# Side-chain replacements in a nanobody designed against a DUF493 protein

The target was a DUF493 domain-containing protein from Flavobacteriia.

Target sequence: MSEENKNQEQKTEEFYIKLKEELNKVEEFPKDFTYKFILPTDNQKIAELKKVFDGARAQFQNRESKNGKYTSITAVIYALDADQVIHYYKKAGEIEGIIML

Starting nanobody, numbered sequentially along the chain: QLQLVESGGGLVQAGGSLRLSCTASGFALLMGWFRQGPGKEREFVASISGSRGTTYYADSVKGRFTISRDNAKNTLYLQMNSLKSEDTAVYYCAAWLPARSSDLNEPDYWGKGTRVTVSS

Predicted starting complex, target first:
């Protein structure tokens, strides 16, 4: 693994450590947790996102923008802790062009 | 409660440059800039994710504006180059917290704005 890749992985992990701290301040687990994503309207990317949640029994709602260029995706899981929430943020965050809200 | 404080606005000649800053009082998942010109609705300018630094730009500013963030300082920047009179607006810092927002156009928190005036 190159030194550049190792440094980027560390920065990404540091971000998710801070996200976990924030989640633990404002959420009480276990609970239904809602993710909100925006993707360019692309059936392959939308399917890729939904596949991220296969193990979570997620409930999905999709909504296209008025001009059809973007799709808003709501995913609800029953999350046991902040670590489970972060796991799916990390996986979803690898999808090119994804906006996580 | 997250507080967002913008700075760096001012009067600049067309073709010039200006750098806006926004300091946040805490963590945000996504940060960005919006602007509202005279007689116009507030519009999205740019956003940047905290995770990998992925950026998104409105077509009207692409290639001229650069968004960046320093996660350690909770600070967001907008470098504005090749400014045009159409860029005259109040610029607002915006932040989205995890699982709070229902829409990209409805951030969870807004700054008070900083005025940018581009003169010909």
């Amino acid at each position: 693994m190159s030194e550049e890749n190792k440094n980027q992985e560390q920065k990404t992990e540091e971000f998710y450590i801070k996200l976990k701290e924030e989640l633990n301040k404002v959420e009480e687990f276990p609970k239904d947790f809602t993710y909100k994503f925006i993707l360019p309207t692309d059936n392959q990317k939308i399917a890729e996102l939904k596949k991220v949640f296969d193990g979570a029994r997620a409930q999905f709602q999709n909504r296209e923008s008025k001009n059809g260029k973007y799709t808003s995706i709501t995913a609800v899981i029953y999350a046991l802790d902040a670590d489970q929430v972060i796991h799916y943020y990390k996986k979803a965050g690898e999808i090119e062009g994804i906006i996580m809200l | 409660q997250l507080q967002l404080v913008e700075s760096g606005g001012g009067l600049v000649q067309a073709g010039g440059s200006l750098r806006l800053s926004c300091t946040a009082s805490g963590f945000a998942l996504l940060m960005g800039w919006f602007r509202q010109g005279p007689g116009k609705e507030r519009e999205f300018v740019a956003s940047i994710s905290g995770s990998r630094g992925t950026t998104y730009y409105a077509d009207s500013v692409k290639g001229r504006f650069t968004i960046s963030r320093d996660n350690a300082k909770n600070t967001l920047y907008l470098q504005m180059n090749s400014l045009k009179s159409e860029d005259t607006a109040v610029y607002y810092c915006a932040a989205w917290l995890p699982a709070r927002s229902s829409d990209l156009n409805e951030p969870d928190y807004w700054g008070k704005g900083t005025r940018v005036t581009v003169s010909s």

Every effect reported here was computed from a predicted structure of the complex, and nothing was measured.

## 1. S51M

Binder Ser51 rested against Phe15 and Tyr16 on a target helix. With S51M, the design ranked lower than the start. Methionine kept both contacts and reached target Tyr89 and Met100, so its bulk may have cost more than the added packing returned.

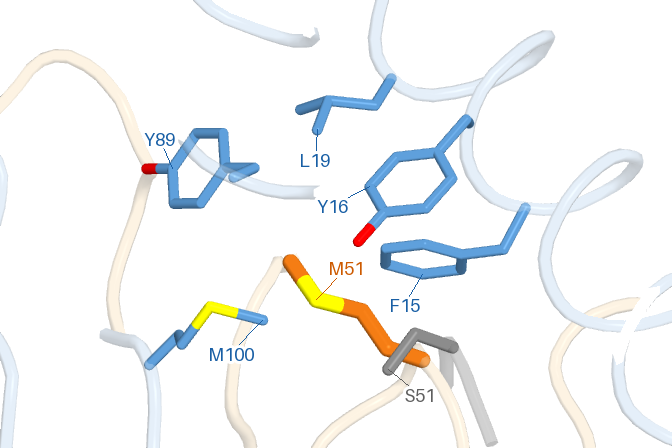
S51M, with the old side chain in gray, the new one in orange, and target residues including Phe15, Tyr16 and Met100 in blue. Dashes in these pictures mark polar contacts in a single prediction; only those that persist from model to model count as bonds in the text.

## 2. R100D, S102T and L104Y

Binder Arg100 formed a salt bridge with target Glu27, Ser102 grazed target Lys36, and Leu104 lay against target Ile38 and Ile99. The triple mutant ranked far worse. It could not be placed reliably on the target, perhaps because of the charge reversal or the larger ring.

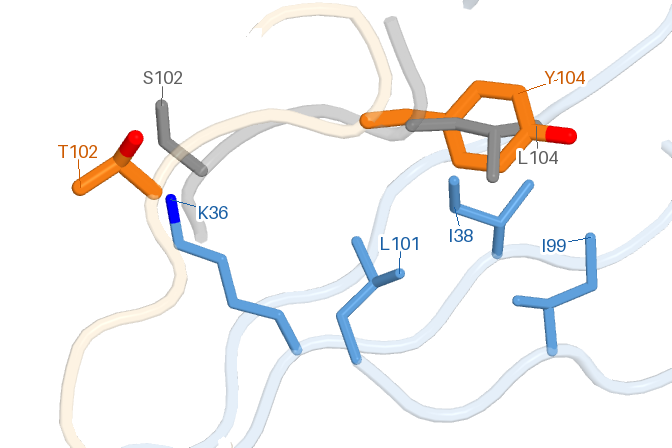
L104Y and S102T near target Lys36, Ile38 and Ile99.

## 3. S51L, L97N and L104G

These replacements altered binder Ser51 at the target helix, Leu97 at the edge of target Leu101, and Leu104 on target Ile38 and Ile99. Together they ranked far lower, with no dependable pose. Crowding at position 51 and lost packing at 104 were both plausible causes.

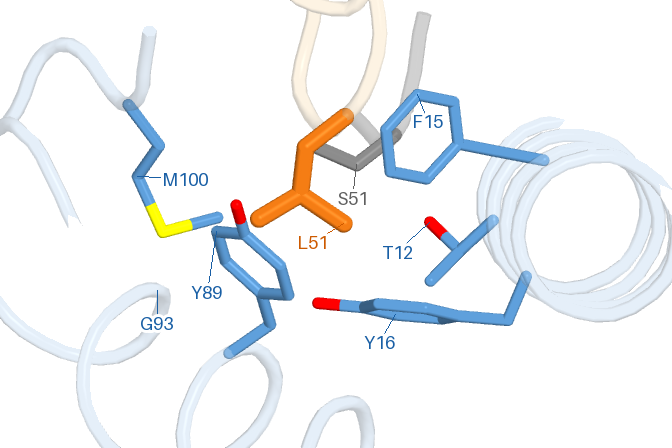
S51L among target Phe15, Tyr16, Tyr89 and Met100.

## 4. L29F

Binder Leu29 touched target Phe15 and the C-terminal Met100 and Leu101. L29F ranked higher and became the running best. The ring retained those partners and added target Leu19 and Tyr89. Better filling of this hydrophobic patch probably outweighed the accompanying loss of the salt bridge from binder Arg100.

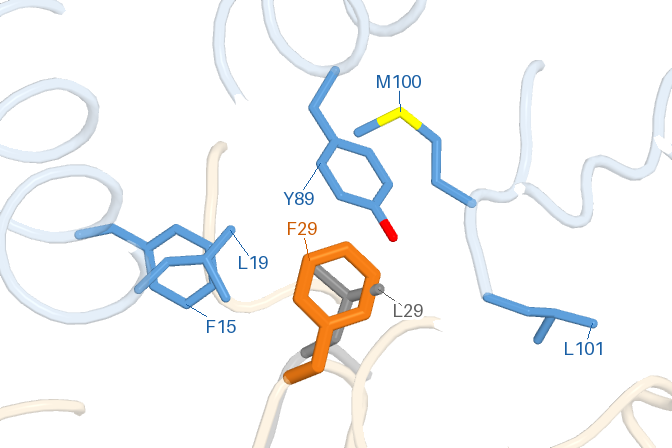
L29F with target Phe15, Leu19, Tyr89, Met100 and Leu101.

## 5. F29V, P98M and R100V

Binder Phe29 filled that patch, Pro98 met target Leu19, and Arg100 now only brushed target Val26. This mutant ranked far worse than the running best, and its placement was uncertain. Valine was probably too short to span the patch, although its effect was not isolated.

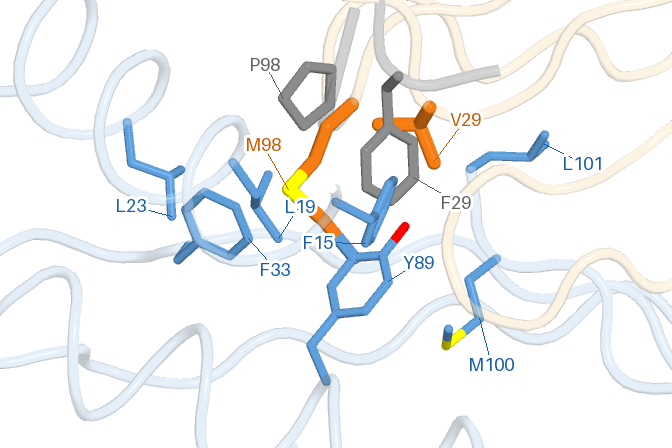
F29V and P98M near target Phe15, Leu19 and Phe33.

## 6. S101G

Binder Ser101 made only marginal contact with target Lys36 and Leu101. Replacing it with glycine gave a design that ranked lower. Only the faint Lys36 contact remained, a difference too small to explain the result; added loop flexibility may have contributed.

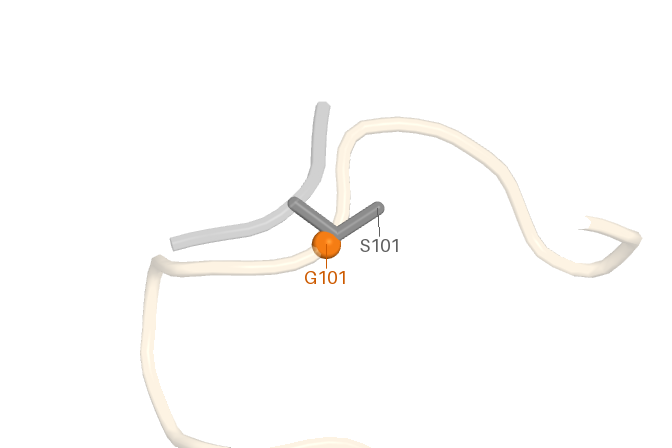
S101G, with no target residue close enough to be drawn.

## 7. D103I

Binder Asp103 scarcely reached target Leu101. The D103I mutant ranked far lower and had no reliable pose. Direct contacts did not account for this, but the aspartate may have supported the shape of its own loop.

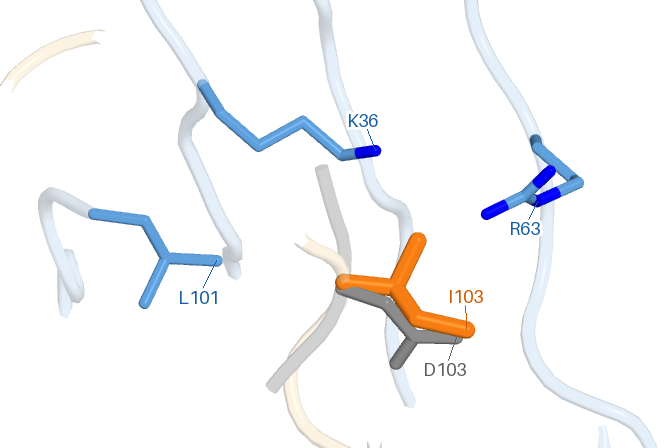
D103I near target Lys36, Arg63 and Leu101.

## 8. L30N, Y56F and P98K

Binder Leu30 skimmed target Met100 and Leu101, Tyr56 lay against target Tyr70 and Ile99, and Pro98 touched target Leu19. The combination ranked far worse. Asn30 hydrogen-bonded to the target Met100 backbone, as did binder Arg52 to that of target Gly93. Phe56 retained only Ile99, while Lys98 met target Phe33 and formed a salt bridge with target Glu27. The new polar bonds apparently did not repay the lost packing.

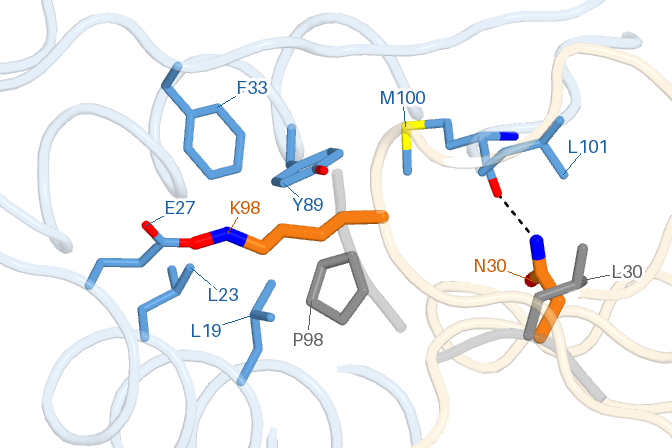
P98K and L30N with target Leu19, Glu27, Phe33 and Met100.

## 9. F27K

Binder Phe27 lay along the target helix, across Phe15, Lys18, Leu19 and Glu22. With lysine in its place, the design ranked far lower. No convincing complex was predicted, suggesting that a flexible, charged chain could not substitute for the ring, even beside a glutamate.

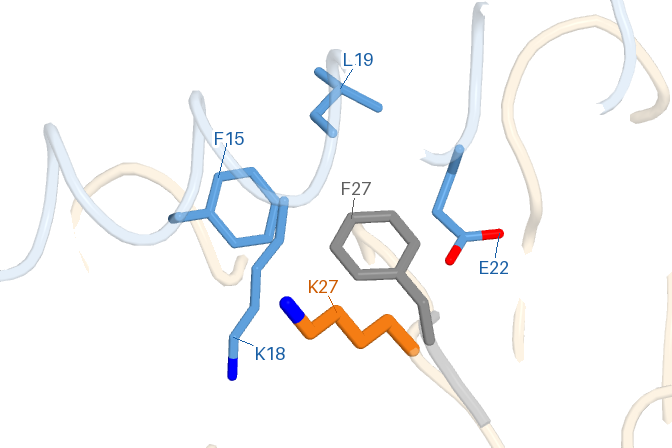
F27K laid onto the earlier design's pose, beside target Phe15, Lys18, Leu19 and Glu22.

## 10. F27Y, F29M and S102T

Binder Phe27 and Phe29 shared target Phe15 and Leu19, while Ser102 leaned on target Lys36. Changing all three produced a mutant that ranked far worse. Neither Tyr27 nor Met29 reached Leu19, Tyr27 also lost target Glu22, and Thr102 hardly met Lys36. Reduced coverage of the helix may have outweighed new contacts from binder Leu30 and Arg52.

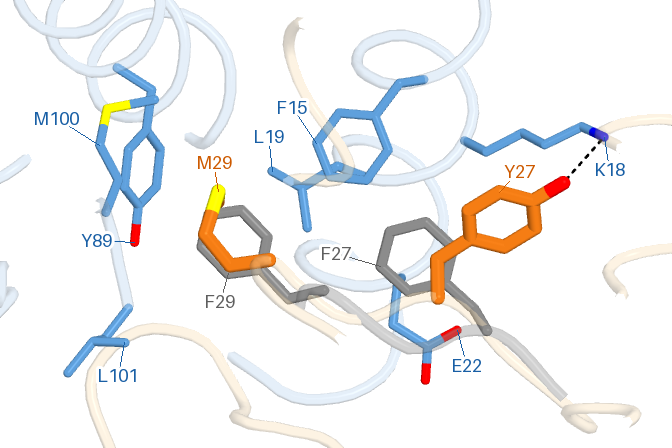
F29M and F27Y with target Phe15, Lys18, Leu19 and Glu22.

## 11. F29M

Binder Phe29 contacted target Phe15, Leu19, Tyr89, Met100 and Leu101. On its own, F29M ranked about level with the running best, which kept Phe29. Methionine reached the same partners, and binder Arg100 gained a backbone hydrogen bond to target Lys36. The preceding loss therefore probably involved F27Y, S102T or their interplay with Met29.

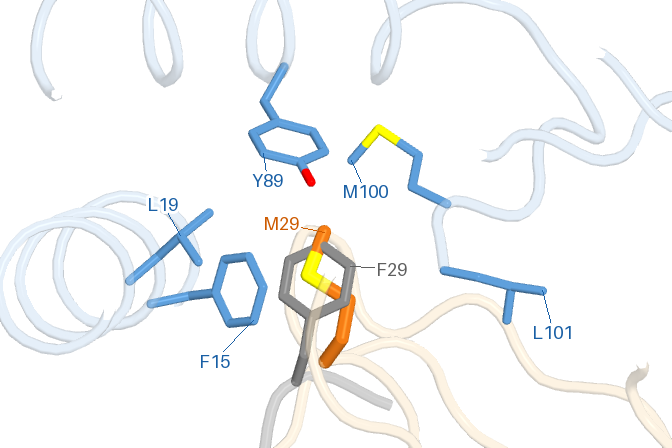
F29M among target Phe15, Leu19, Tyr89, Met100 and Leu101.

## 12. F29L, G50F and D103Y

Binder Phe29 occupied the hydrophobic patch, whereas Gly50 and Asp103 lightly touched target Phe15 and Leu101, respectively. The mutant ranked far lower and could not be positioned with confidence. Leucine had already been less favorable at position 29, and the two new rings may have added crowding.

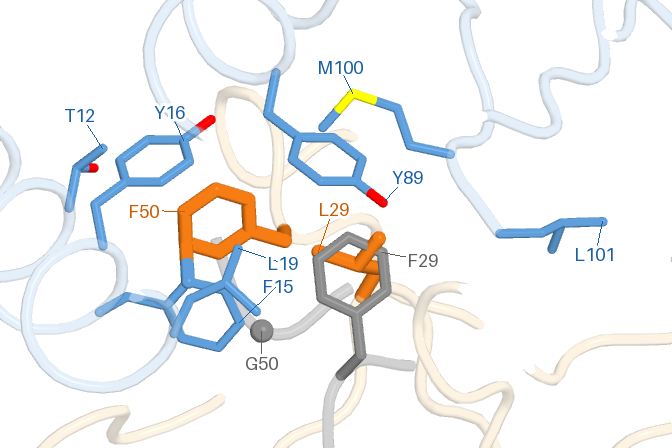
F29L and G50F near target Phe15, Tyr16 and Leu19.

## 13. S51A

Binder Ser51 sat against target Phe15 and Tyr16, its backbone hydrogen-bonded to target Thr12. S51A ranked better and was carried forward. Alanine preserved these contacts, and binder Tyr56 gained a hydrogen bond to target Tyr70. The hydroxyl seemed dispensable against this aromatic surface.

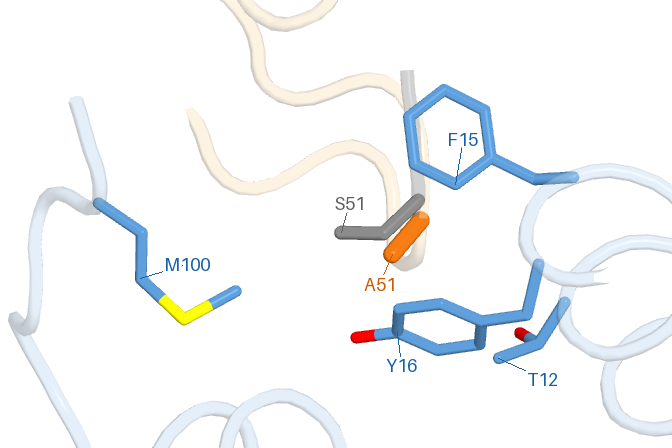
S51A beside target Thr12, Phe15 and Tyr16.

## 14. A51T

Binder Ala51 held the same site at target Thr12, Phe15 and Tyr16. The threonine mutant ranked far worse. It added backbone hydrogen bonds from position 51 to target Gln8 and from binder Asn71 to target Lys18, but lost the bond from binder Tyr56 to target Tyr70. A branched side chain probably fitted poorly so near the helix.

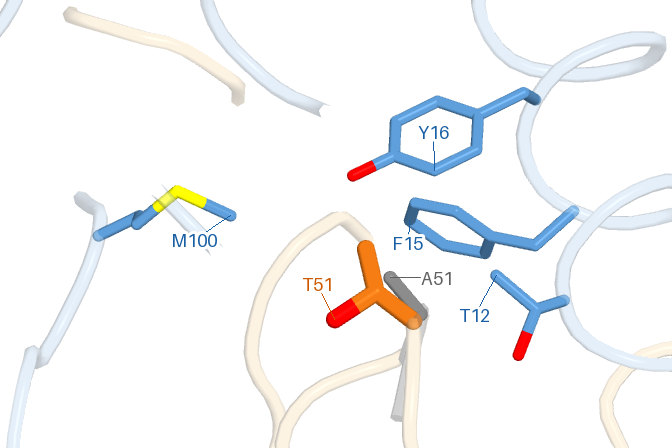
A51T beside target Thr12, Phe15 and Tyr16.

## 15. A51S, L97E and A99G

Binder Ala51 faced the target helix and Leu97 grazed target Leu101, while Ala99 touched target Phe33 and shared a backbone-to-backbone hydrogen bond with Leu101. This mutant ranked higher, and all three replacements entered the running best.

Ser51 and Glu97 kept their predecessors' contacts, and Gly99 retained the backbone bond but left Phe33. Binder Pro98 lost target Leu19, and binder Ser102 exchanged packing against target Lys36 for a hydrogen bond. Since alanine had earlier outranked serine at position 51, the gain plausibly arose in the loop carrying positions 97 and 99, although neither replacement was isolated.

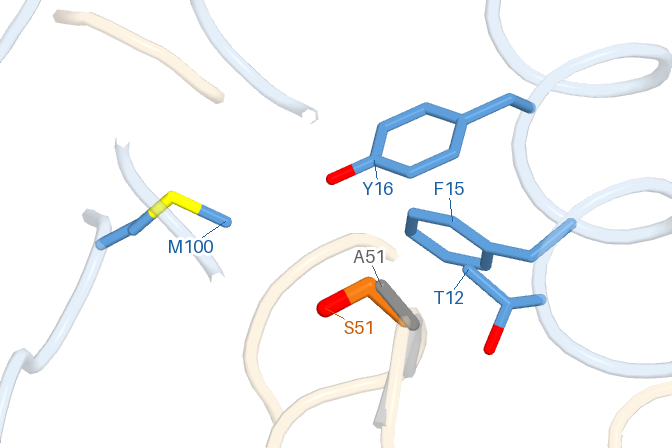
A51S with target Thr12, Phe15, Tyr16 and Met100.

## 16. G50N

Binder Gly50 only just reached target Phe15. G50N ranked far lower than the running best. Asparagine lay directly against the ring, where burying a polar amide or disturbing a backbone suited to glycine could have been costly.

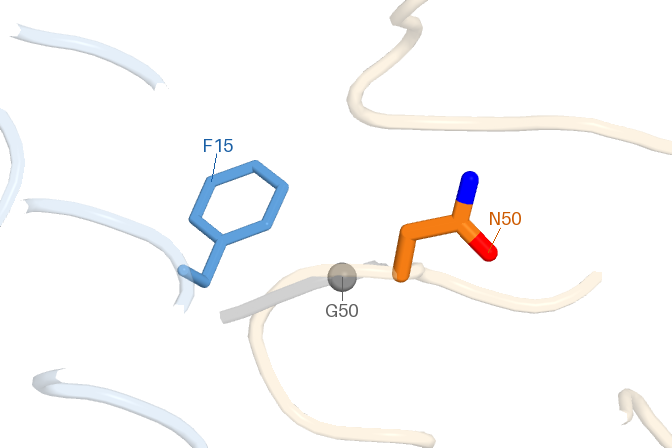
G50N next to target Phe15.

## 17. S51L, T54N and R100Y

Binder Ser51 engaged target Thr12, Phe15 and Tyr16, while Thr54 and Arg100 brushed target Ile98 and Lys36, respectively. The design with all three replaced ranked far worse and lacked a trustworthy pose. This was consistent with a size limit at position 51, though the other replacements may have contributed.

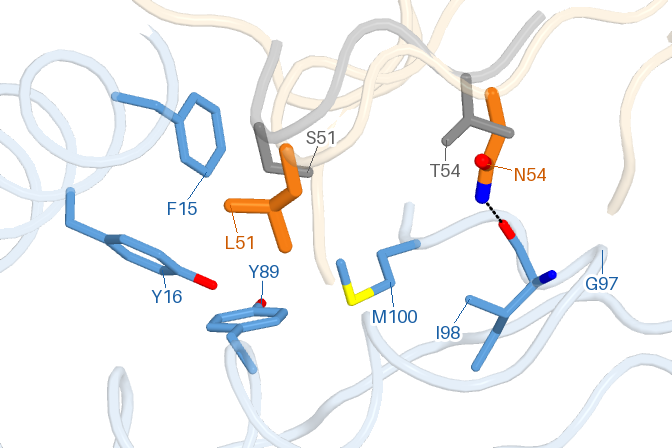
S51L and T54N near target Phe15, Tyr16 and Ile98.

## 18. F27P, F29Y and G50Y

Binder Phe27 and Phe29 both covered target Phe15 and Leu19, with Gly50 at the margin of Phe15. The mutant ranked far lower, and its pose shifted. Pro27 made no steady contact, Tyr29 kept only target Phe15 and Met100, and Tyr50 met target Lys11 and Phe15. Contacts appeared at target Gly97 and Ile99, but hydrogen bonds to target Thr12 and Lys36 disappeared. The altered rings probably unseated the binder from the helix.

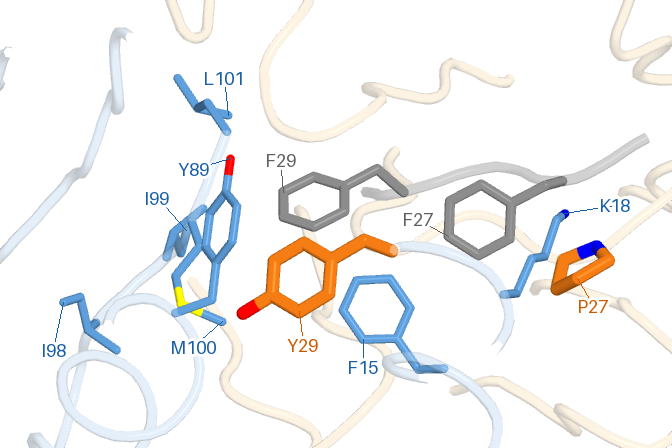
F29Y and F27P with target Phe15, Lys18 and Met100.

## 19. S102Q

Binder Ser102 hydrogen-bonded to Lys36 and, through its backbone, to Ser72, both on target strands. S102Q ranked worse. Glutamine kept the Lys36 bond but lost the one to Ser72, perhaps because its length held the loop farther from the sheet.

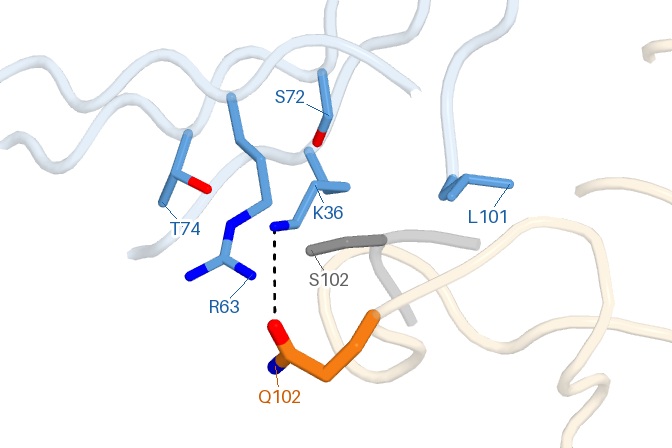
S102Q near target Lys36, Arg63 and Ser72.

## Final design and interface preferences

The best design was mutant 15, which ranked far higher than the start and had a confidently predicted interface. It carried L29F, L97E and A99G, position 51 having returned to serine.

Final sequence: QLQLVESGGGLVQAGGSLRLSCTASGFAFLMGWFRQGPGKEREFVASISGSRGTTYYADSVKGRFTISRDNAKNTLYLQMNSLKSEDTAVYYCAAWEPGRSSDLNEPDYWGKGTRVTVSS

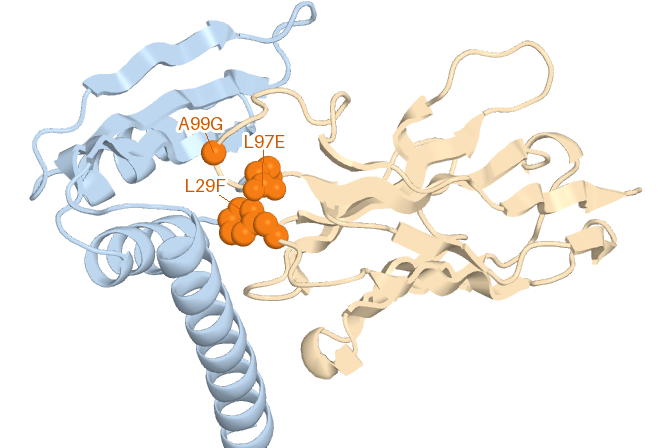
The final complex, with the target in pale blue, the binder in pale orange and side chains differing from the start as orange spheres.

The predictions favored a hydrophobic core built around target Phe15 and Leu19. Binder Phe27 covered the helix, and position 29 bridged it to target Tyr89, Met100 and Leu101, with phenylalanine or methionine reaching farther than leucine. Beside this core, they favored small binder residues: glycine at 50 and alanine or serine at 51.

At the target's C-terminus, the preferred design placed binder Tyr56 and Leu104 against Ile99, and binder Trp96 against Leu101. Hydrogen bonds linked the backbones of binder Ser51, Asn71, Gly99 and Ser102 to target Thr12, Lys18, Leu101 and Ser72, respectively, with Ser102 also bonding to target Lys36. Binder Ser101 and Asp103 were better retained despite their slight contacts.

The predictions disfavored lysine at binder position 27, added bulk at 50 or 51, and the longer glutamine at 102. Extra contacts alone were a poor guide, since several mutants gained them and still ranked lower.